Side-chain substitutions in a nanobody against a Cro/Cl family regulator

The starting design was a nanobody of 117 residues that had no reliably predicted position on its target, a bacterial Cro/Cl family transcriptional regulator.

Target sequence: MAISYNLLWKKLIDLGMSKTDMMRRANISTNVLARLSKGEPVSMDSMEKICKVLNCNIGDVMEFVTDEANGGKNA

Starting design: QLQLVESGGGLVQAGGSLRLSCTASGSTSLSGWFRQGPGKEREFVAYIFTDSGSTYYADSVKGRFTISRDNAKNTLYLQMNSLKSEDTAVYYCAANAAGSYGGGHVWGKGTRVTVSS

Backbone model:
């Protein structure tokens, strides 16, 4: 099982919000944003900050997927 | 005033290819392509986050469509290969609204793509 943040990116796409704007509003570091873009784990504290900014819950921005579903992602 | 102009649409046979272009008048970040099929809501097709360069595709077009940008020409492209009748739609390019106050899209007028079987 792998982590997918594709739901997060789709939410930003629908909102027309940049990744940097989300980072600034959530008060997360550039390192955390880089990890999210790479599909790497981040702290639950970081996830809480993101969810507060987007007014949603963790299930709306991430999921665990099979390795096949995780293909094609870019950093 | 910001204007987005799409081009490259047309009639193409299933299995064929088209390349869409979008140019902007003025300073803006061209970011993505959306489409609206007959009687349907506008849907996401392909997107570039301008600040990271990361690209994302709708599941229905992955592996067939490629989005790209030429920042020097302020032009956004969509290469569409292996076209299907389900791809028939008006295609819109989008730009992000400027500023740190949040998001939103600015839309072009659209270019029609018709895929015959």
């Amino acid at each position: 099982m792998a982590i997918s943040y594709n739901l997060l990116w789709k939410k930003l796409i629908d909102l027309g919000m940049s990744k940097t704007d989300m980072m600034r509003r959530a008060n997360i570091s550039t390192n955390v944003l880089a990890r999210l873009s790479k599909g790497e784990p981040v702290s639950m504290d970081s996830m809480e900050k993101i969810c507060k900014v987007l007014n949603c819950n963790i299930g709306d921005v991430m999921e665990f997927v099979t390795d096949e579903a995780n293909g094609g992602k870019n950093a | 005033q910001l204007q987005l102009v799409e081009s490259g649409g047309g009639l193409v046979q299933a299995g064929g290819s088209l390349r869409l272009s979008c140019t902007a008048s003025g300073s803006t970040s061209l970011s993505g392509w959306f489409r609206q099929g007959p009687g349907k809501e506008r849907e996401f097709v392909a997107y570039i986050f301008t600040d990271s360069g990361s690209t994302y595709y709708a599941d229905s077009v992955k592996g067939r469509f490629t989005i790209s940008r030429d920042n020097a020409k302020n032009t956004l492209y969509l290469q569409m290969n292996s076209l299907k009748s389900e791809d028939t739609a008006v295609y819109y390019c989008a730009a992000n609204a400027a500023g740190s106050y949040g998001g939103g899209h600015v839309w072009g007028k659209g270019t029609r793509v018709t895929v015959s079987s």

All structures and outcomes here were computed, and no affinity was measured. Each design was made from, and compared with, the best one so far, called the baseline. Residues are numbered sequentially along each chain, not by an antibody scheme.

1. The D51Y variant was predicted to associate with the target less readily than the baseline. It exchanged an acid for an aromatic ring in CDR2, the second binding loop. Neither version could be placed reliably, so contacts offered no explanation.

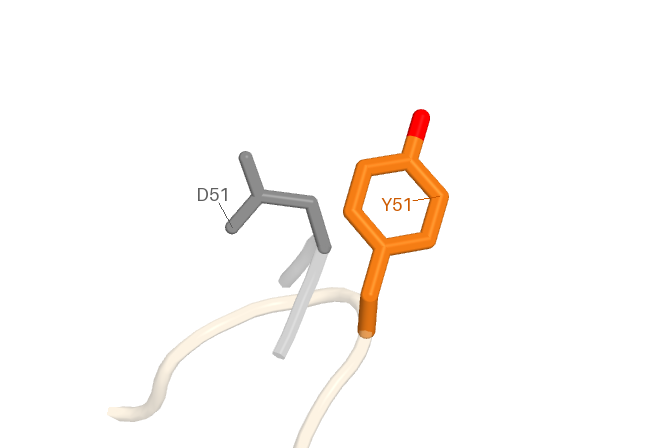
D51Y, with the old binder overlaid on the new pose, the old side chain gray and the new orange; target residues, blue in close-ups, are too distant to appear. Here and below, any dashes link polar atoms that lie close in one sampled model; only those that persist from model to model count as bonds in the text.

2. According to the prediction, G104V made the binder worse at holding the target. Valine restricts the backbone more than glycine, which may have hindered the third loop, CDR3, but neither version had a settled pose to confirm this.

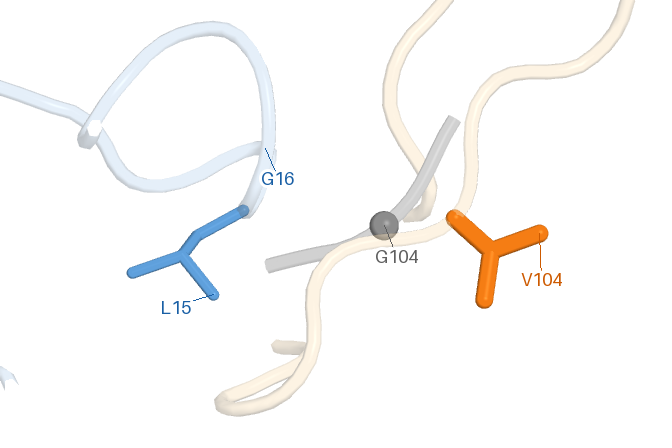
G104V beside target Leu15 and Gly16.

3. Relative to the baseline, S52D was expected to bind far better. The binder now took a definite position, with Asp52 of CDR2 lying against target Lys19, forming a salt bridge to it and hydrogen-bonding to target Ser37. Pairing opposite charges probably anchored the loop. S52D was carried forward.

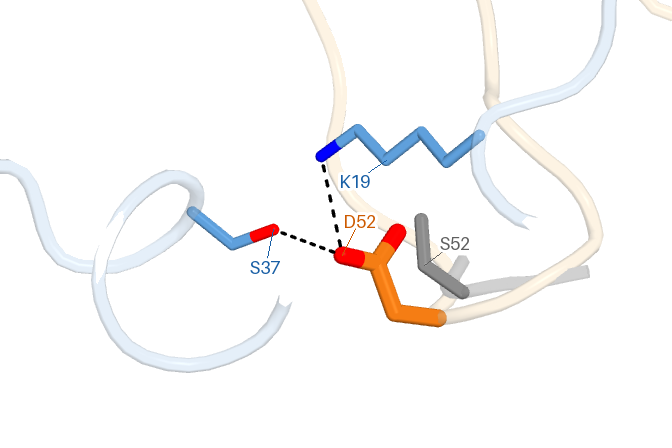
S52D with target Lys19 and Ser37.

4. Introducing D52N lowered predicted binding. Asparagine, similar in size but uncharged, lost the salt bridge and hydrogen bond and only grazed target Lys19 and Ser37. This suggested that the charge mattered, and Asp52 stayed.

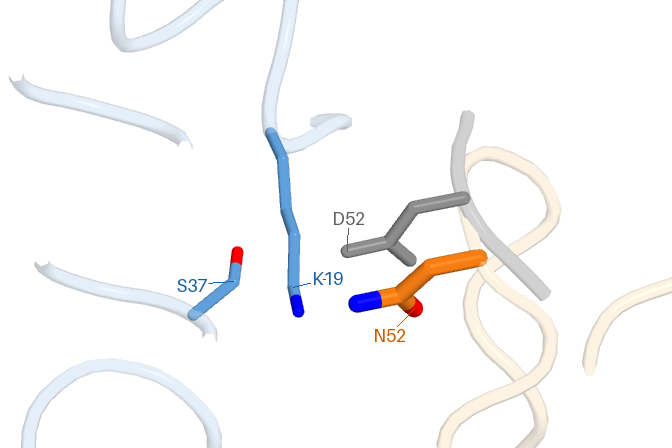
D52N with target Lys19 and Ser37.

5. Following G102Q, the modelled complex was about as stable as before. In CDR3, Gly102 had brushed target Leu15, Met17 and Arg25, while glutamine brushed only Arg25. The longer side chain found no firm partner and was not kept.

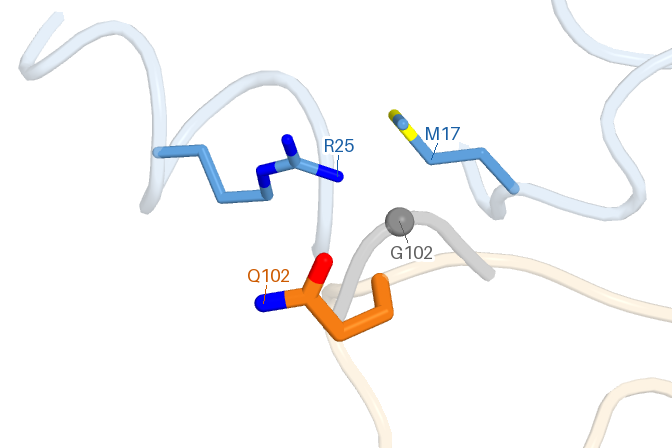
G102Q near target Met17 and Arg25.

6. F49Y with D51Y was computed to be worse than the baseline. In CDR2, Tyr49 retained the packing of phenylalanine and added a hydrogen bond to the backbone of target Trp9. Tyr51 reached target Leu33 but gave up the aspartate's hydrogen bonds to Lys19 and Thr20. Binder Phe34 also lost its packing against target Ile13, and binder Asp52 and Ser54 each lost a contact with Lys19. Neither substitution could be blamed alone.

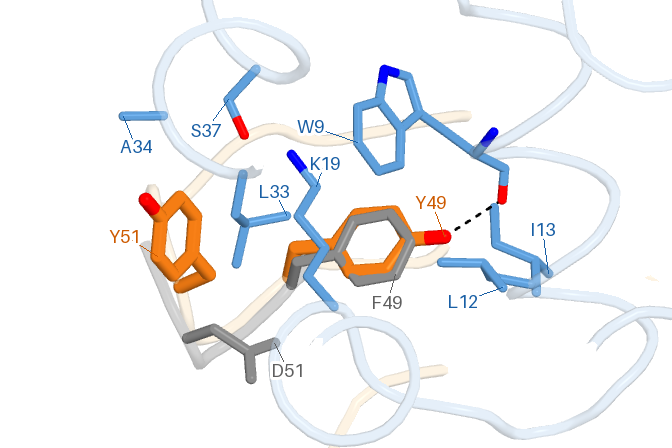
F49Y and D51Y among target Trp9, Ile13, Lys19 and Leu33.

7. The variant combining D51Y and Y56H was predicted to associate more readily than the baseline. Tyr51 again gave up hydrogen bonds and rested on target Lys19 and Leu33. Just beyond CDR2, His56 lost the tyrosine's hydrogen bonds to target Trp9 and Lys19 but packed against Ile13 as well as Trp9. Broader nonpolar contact may have outweighed these losses and the packing lost by binder Phe34 and Asp52. Both substitutions were carried forward, their separate contributions unresolved.

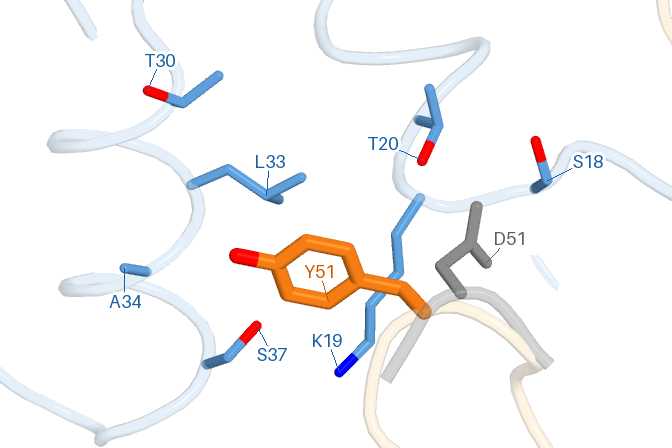
D51Y with target Lys19, Thr20 and Leu33.

8. In the prediction, Y51S left the binder far worse at holding the target. Serine lost the ring's contact with target Leu33 and scarcely reached Lys19 and Thr20. Binder Asp52 regained contacts with target Lys19 and Ser37, but these apparently could not replace the ring's packing.

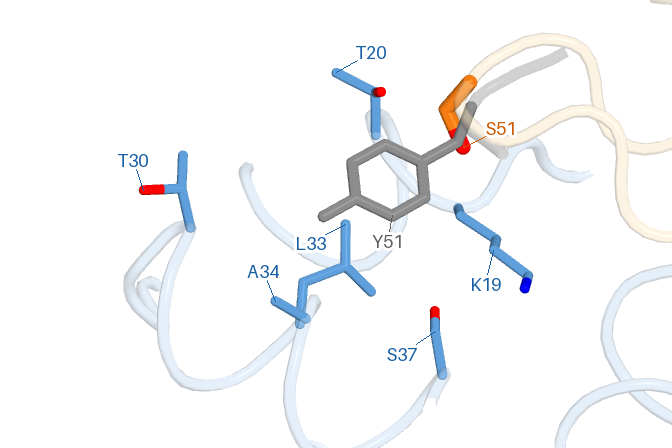
Y51S with target Lys19, Thr20 and Leu33.

9. Compared with the baseline, L30S was expected to bind better. In the first loop, CDR1, Leu30 had made no lasting contact, whereas serine settled against target Ser18. Binder Asp52 recovered its packing on target Lys19, although binder His105 lost hydrogen bonds to the target backbone at Ile13 and Gly16. The smaller residue perhaps allowed a closer fit. L30S joined the baseline.

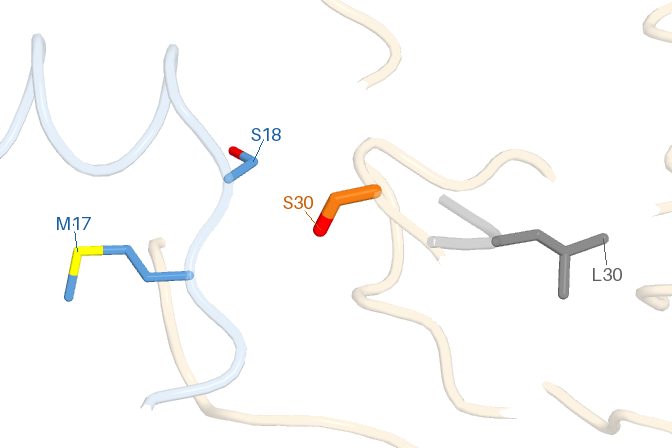
L30S near target Met17 and Ser18, with the old binder overlaid on the new pose.

10. Introducing Y101H left predicted binding about the same. Tyr101 of CDR3 had lain against target Arg25, which histidine hardly touched, so that packing seemed to contribute little. The baseline kept tyrosine.

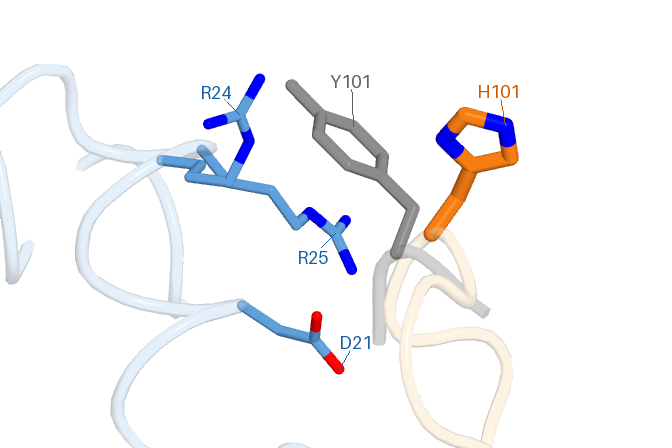
Y101H facing target Asp21, Arg24 and Arg25.

11. After Y101L, the modelled complex was about equally stable. Leucine replaced the packing on target Arg25 with glancing contacts along the helix bearing Asp21, Arg24 and Arg25. A ring appeared unnecessary here, but without a gain the baseline stood.

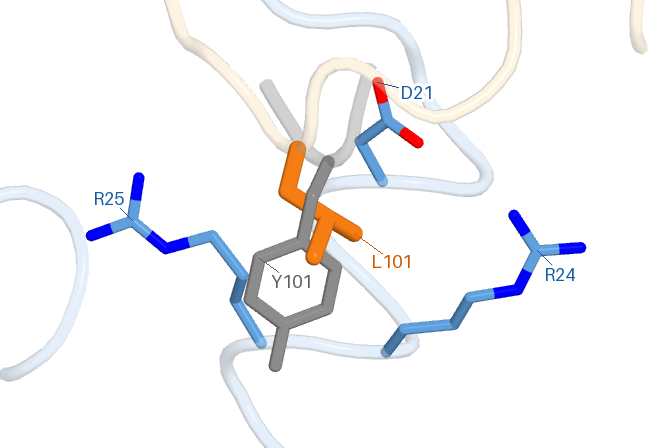
Y101L facing target Asp21, Arg24 and Arg25.

12. F49Y with Y101L was computed to be far worse than the baseline. Tyr49 hydrogen-bonded to the backbone of target Trp9 but lost the phenylalanine's packing on Leu12. Leu101 left target Arg25 for Arg24, and its backbone bonded to Asp21. Since Y101L alone had been neutral, F49Y was the likelier cause.

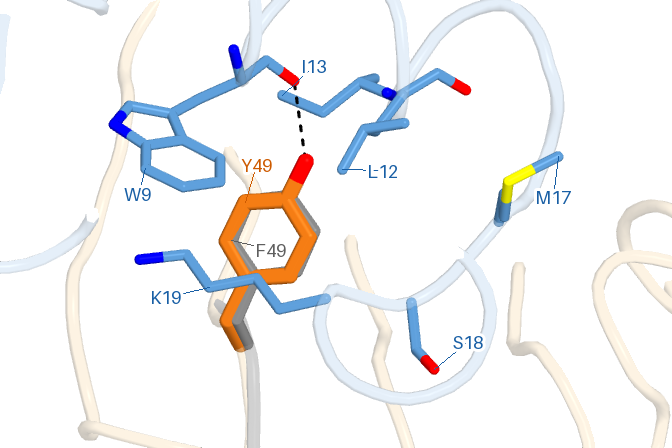
F49Y among target Trp9, Leu12, Ile13 and Lys19.

13. The H105D variant was predicted to associate far less readily than the baseline. His105 of CDR3 had rested on Gly16 in a target loop, and with aspartate the binder could no longer be placed reliably. Glycine leaves the backbone exposed, a surface that plausibly suited a flat ring better than a short acid.

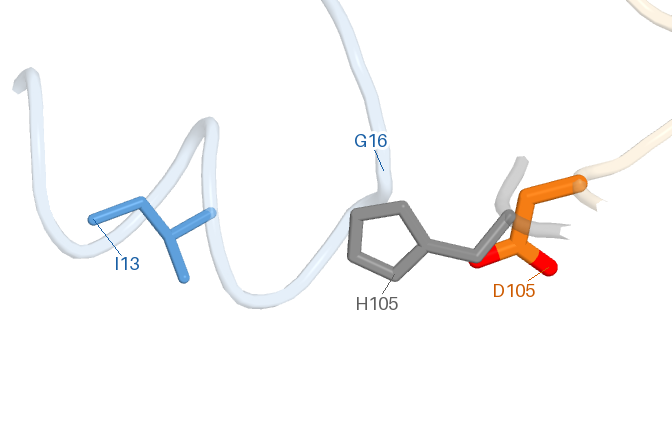
H105D overlaid on the earlier pose, beside target Ile13 and Gly16.

14. According to the prediction, F49Y alone made the binder far worse at holding the target. Tyr49 gained hydrogen bonds to the target backbone at Trp9 and Ile13 but lost packing on Leu12 and Ser18. Binder Gly104 lost its bond to target Gly16, though binder Asp52 gained one to Ser37. Accommodating one extra hydroxyl probably shifted the ring, costing more than the new bonds repaid.

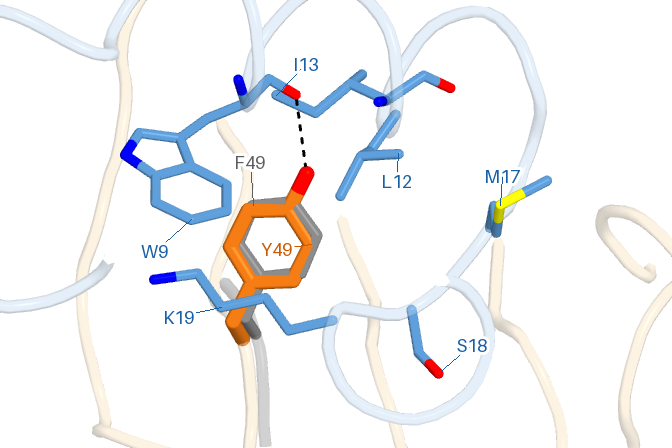
F49Y among target Trp9, Leu12, Ile13 and Ser18.

15. Relative to the baseline, G104Y was expected to bind worse. Both residues made the same backbone-to-backbone hydrogen bond with target Gly16, so the contacts did not explain the decline. As with valine earlier, the loop may have needed glycine's flexibility.

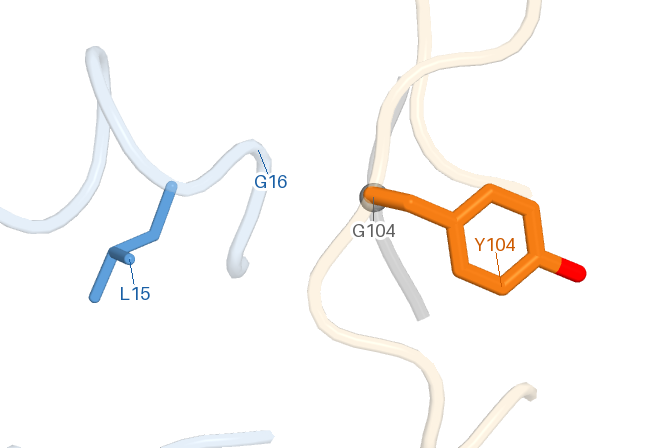
G104Y beside target Leu15 and Gly16.

16. Introducing D52N into this later baseline sharply lowered predicted binding. Asp52 had packed against target Lys19 and formed a salt bridge with it, whereas the neutral amide left the binder without a dependable pose. This again pointed to the negative charge.

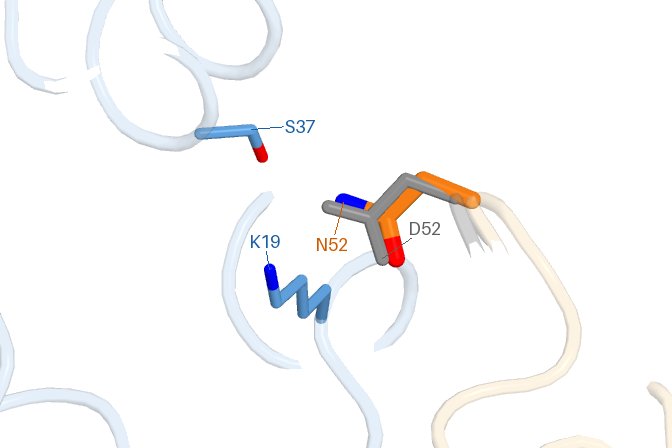
D52N overlaid on the earlier pose, with target Lys19 and Ser37.

17. Following S29Y and H105W, the modelled complex was far less stable. Binder Ser29 had only skimmed target Ser18 and Asp21, while His105 had covered target Gly16. With two bulkier residues, no clear pose emerged. Crowding was possible at either site, but the effects could not be separated.

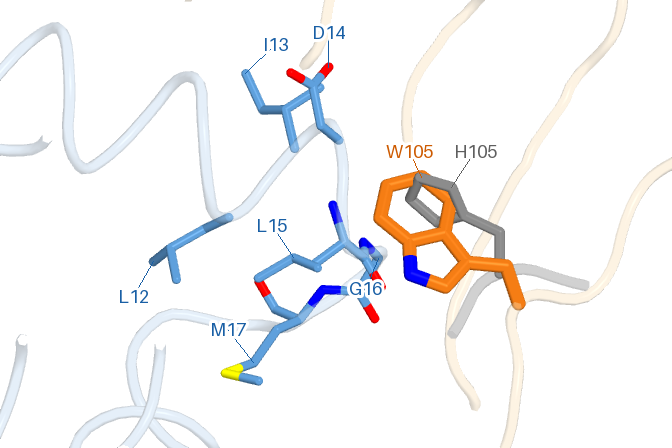
H105W overlaid on the earlier pose, along target Leu12 to Met17.

18. G104P with H105A was computed to be far worse than the baseline. Both original residues had engaged target Gly16, and the variant had no reliable placement. Proline lacks a backbone amide hydrogen and alanine lacks a ring, so either could have loosened that grip.

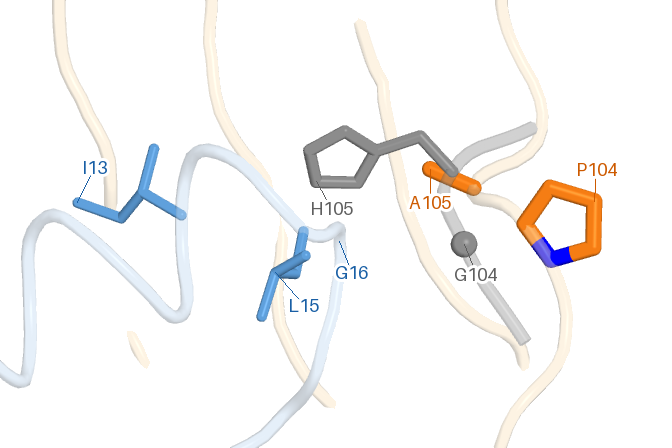
G104P and H105A overlaid on the earlier pose, near target Ile13, Leu15 and Gly16.

19. The N96M variant was predicted to associate less readily than the baseline. In CDR3, Asn96 had hydrogen-bonded to the backbone of target Gly16, whereas methionine lay across Gly16, Met17 and Ser18. Binder Ser30 lost its packing on Ser18, and binder Gly104 its bond to Gly16. Nonpolar bulk seemed a poor exchange for hydrogen bonds to this loop.

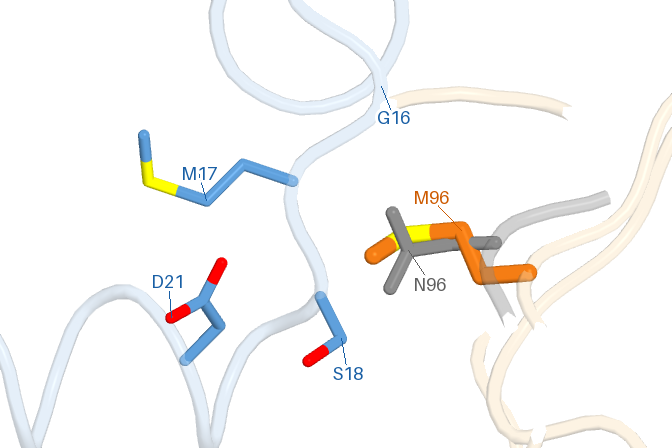
N96M with target Gly16, Met17, Ser18 and Asp21.

The best design overall was design 9, which carried L30S, D51Y, S52D and Y56H. It had a confidently modelled interface and was predicted to bind far better than the start.

Final design: QLQLVESGGGLVQAGGSLRLSCTASGSTSSSGWFRQGPGKEREFVAYIFTYDGSTHYADSVKGRFTISRDNAKNTLYLQMNSLKSEDTAVYYCAANAAGSYGGGHVWGKGTRVTVSS

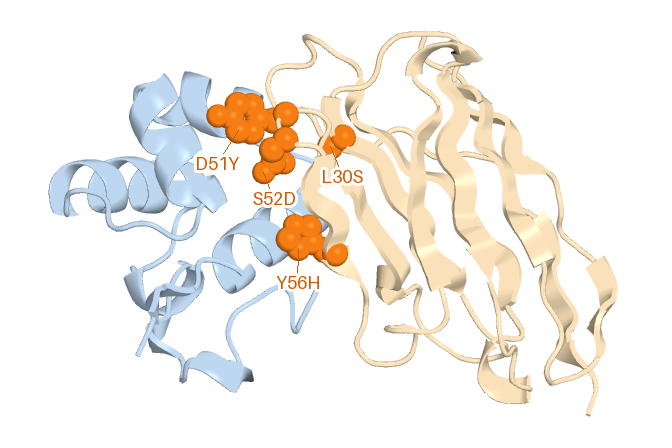
The whole final complex, with the target pale blue, the binder pale orange and side chains that differ from the start as orange spheres.

Against this target, the predictions favored a binder that surrounded Lys19. Binder Asp52 supplied the opposite charge, Ser54 a hydrogen bond, and Phe49 and Tyr51 aromatic packing that extended to target Leu12 and Leu33, respectively. Binder Phe44, Tyr47, Phe49 and His56 covered target Ile13. Tyr51 and His56 were favored as a pair, with Asp52 already present.

Along the target's loop from Gly16 to Ser18, the predictions favored a small serine at binder position 30, a hydrogen-bonding asparagine at 96, glycine at 104 and histidine at 105. Positions 101 and 102 tolerated the alternatives tried. The changes to avoid, on these predictions, were adding a hydroxyl to Phe49, shrinking Tyr51 to serine, neutralizing Asp52, placing methionine at 96, adding bulk at 104 and putting an acid at 105.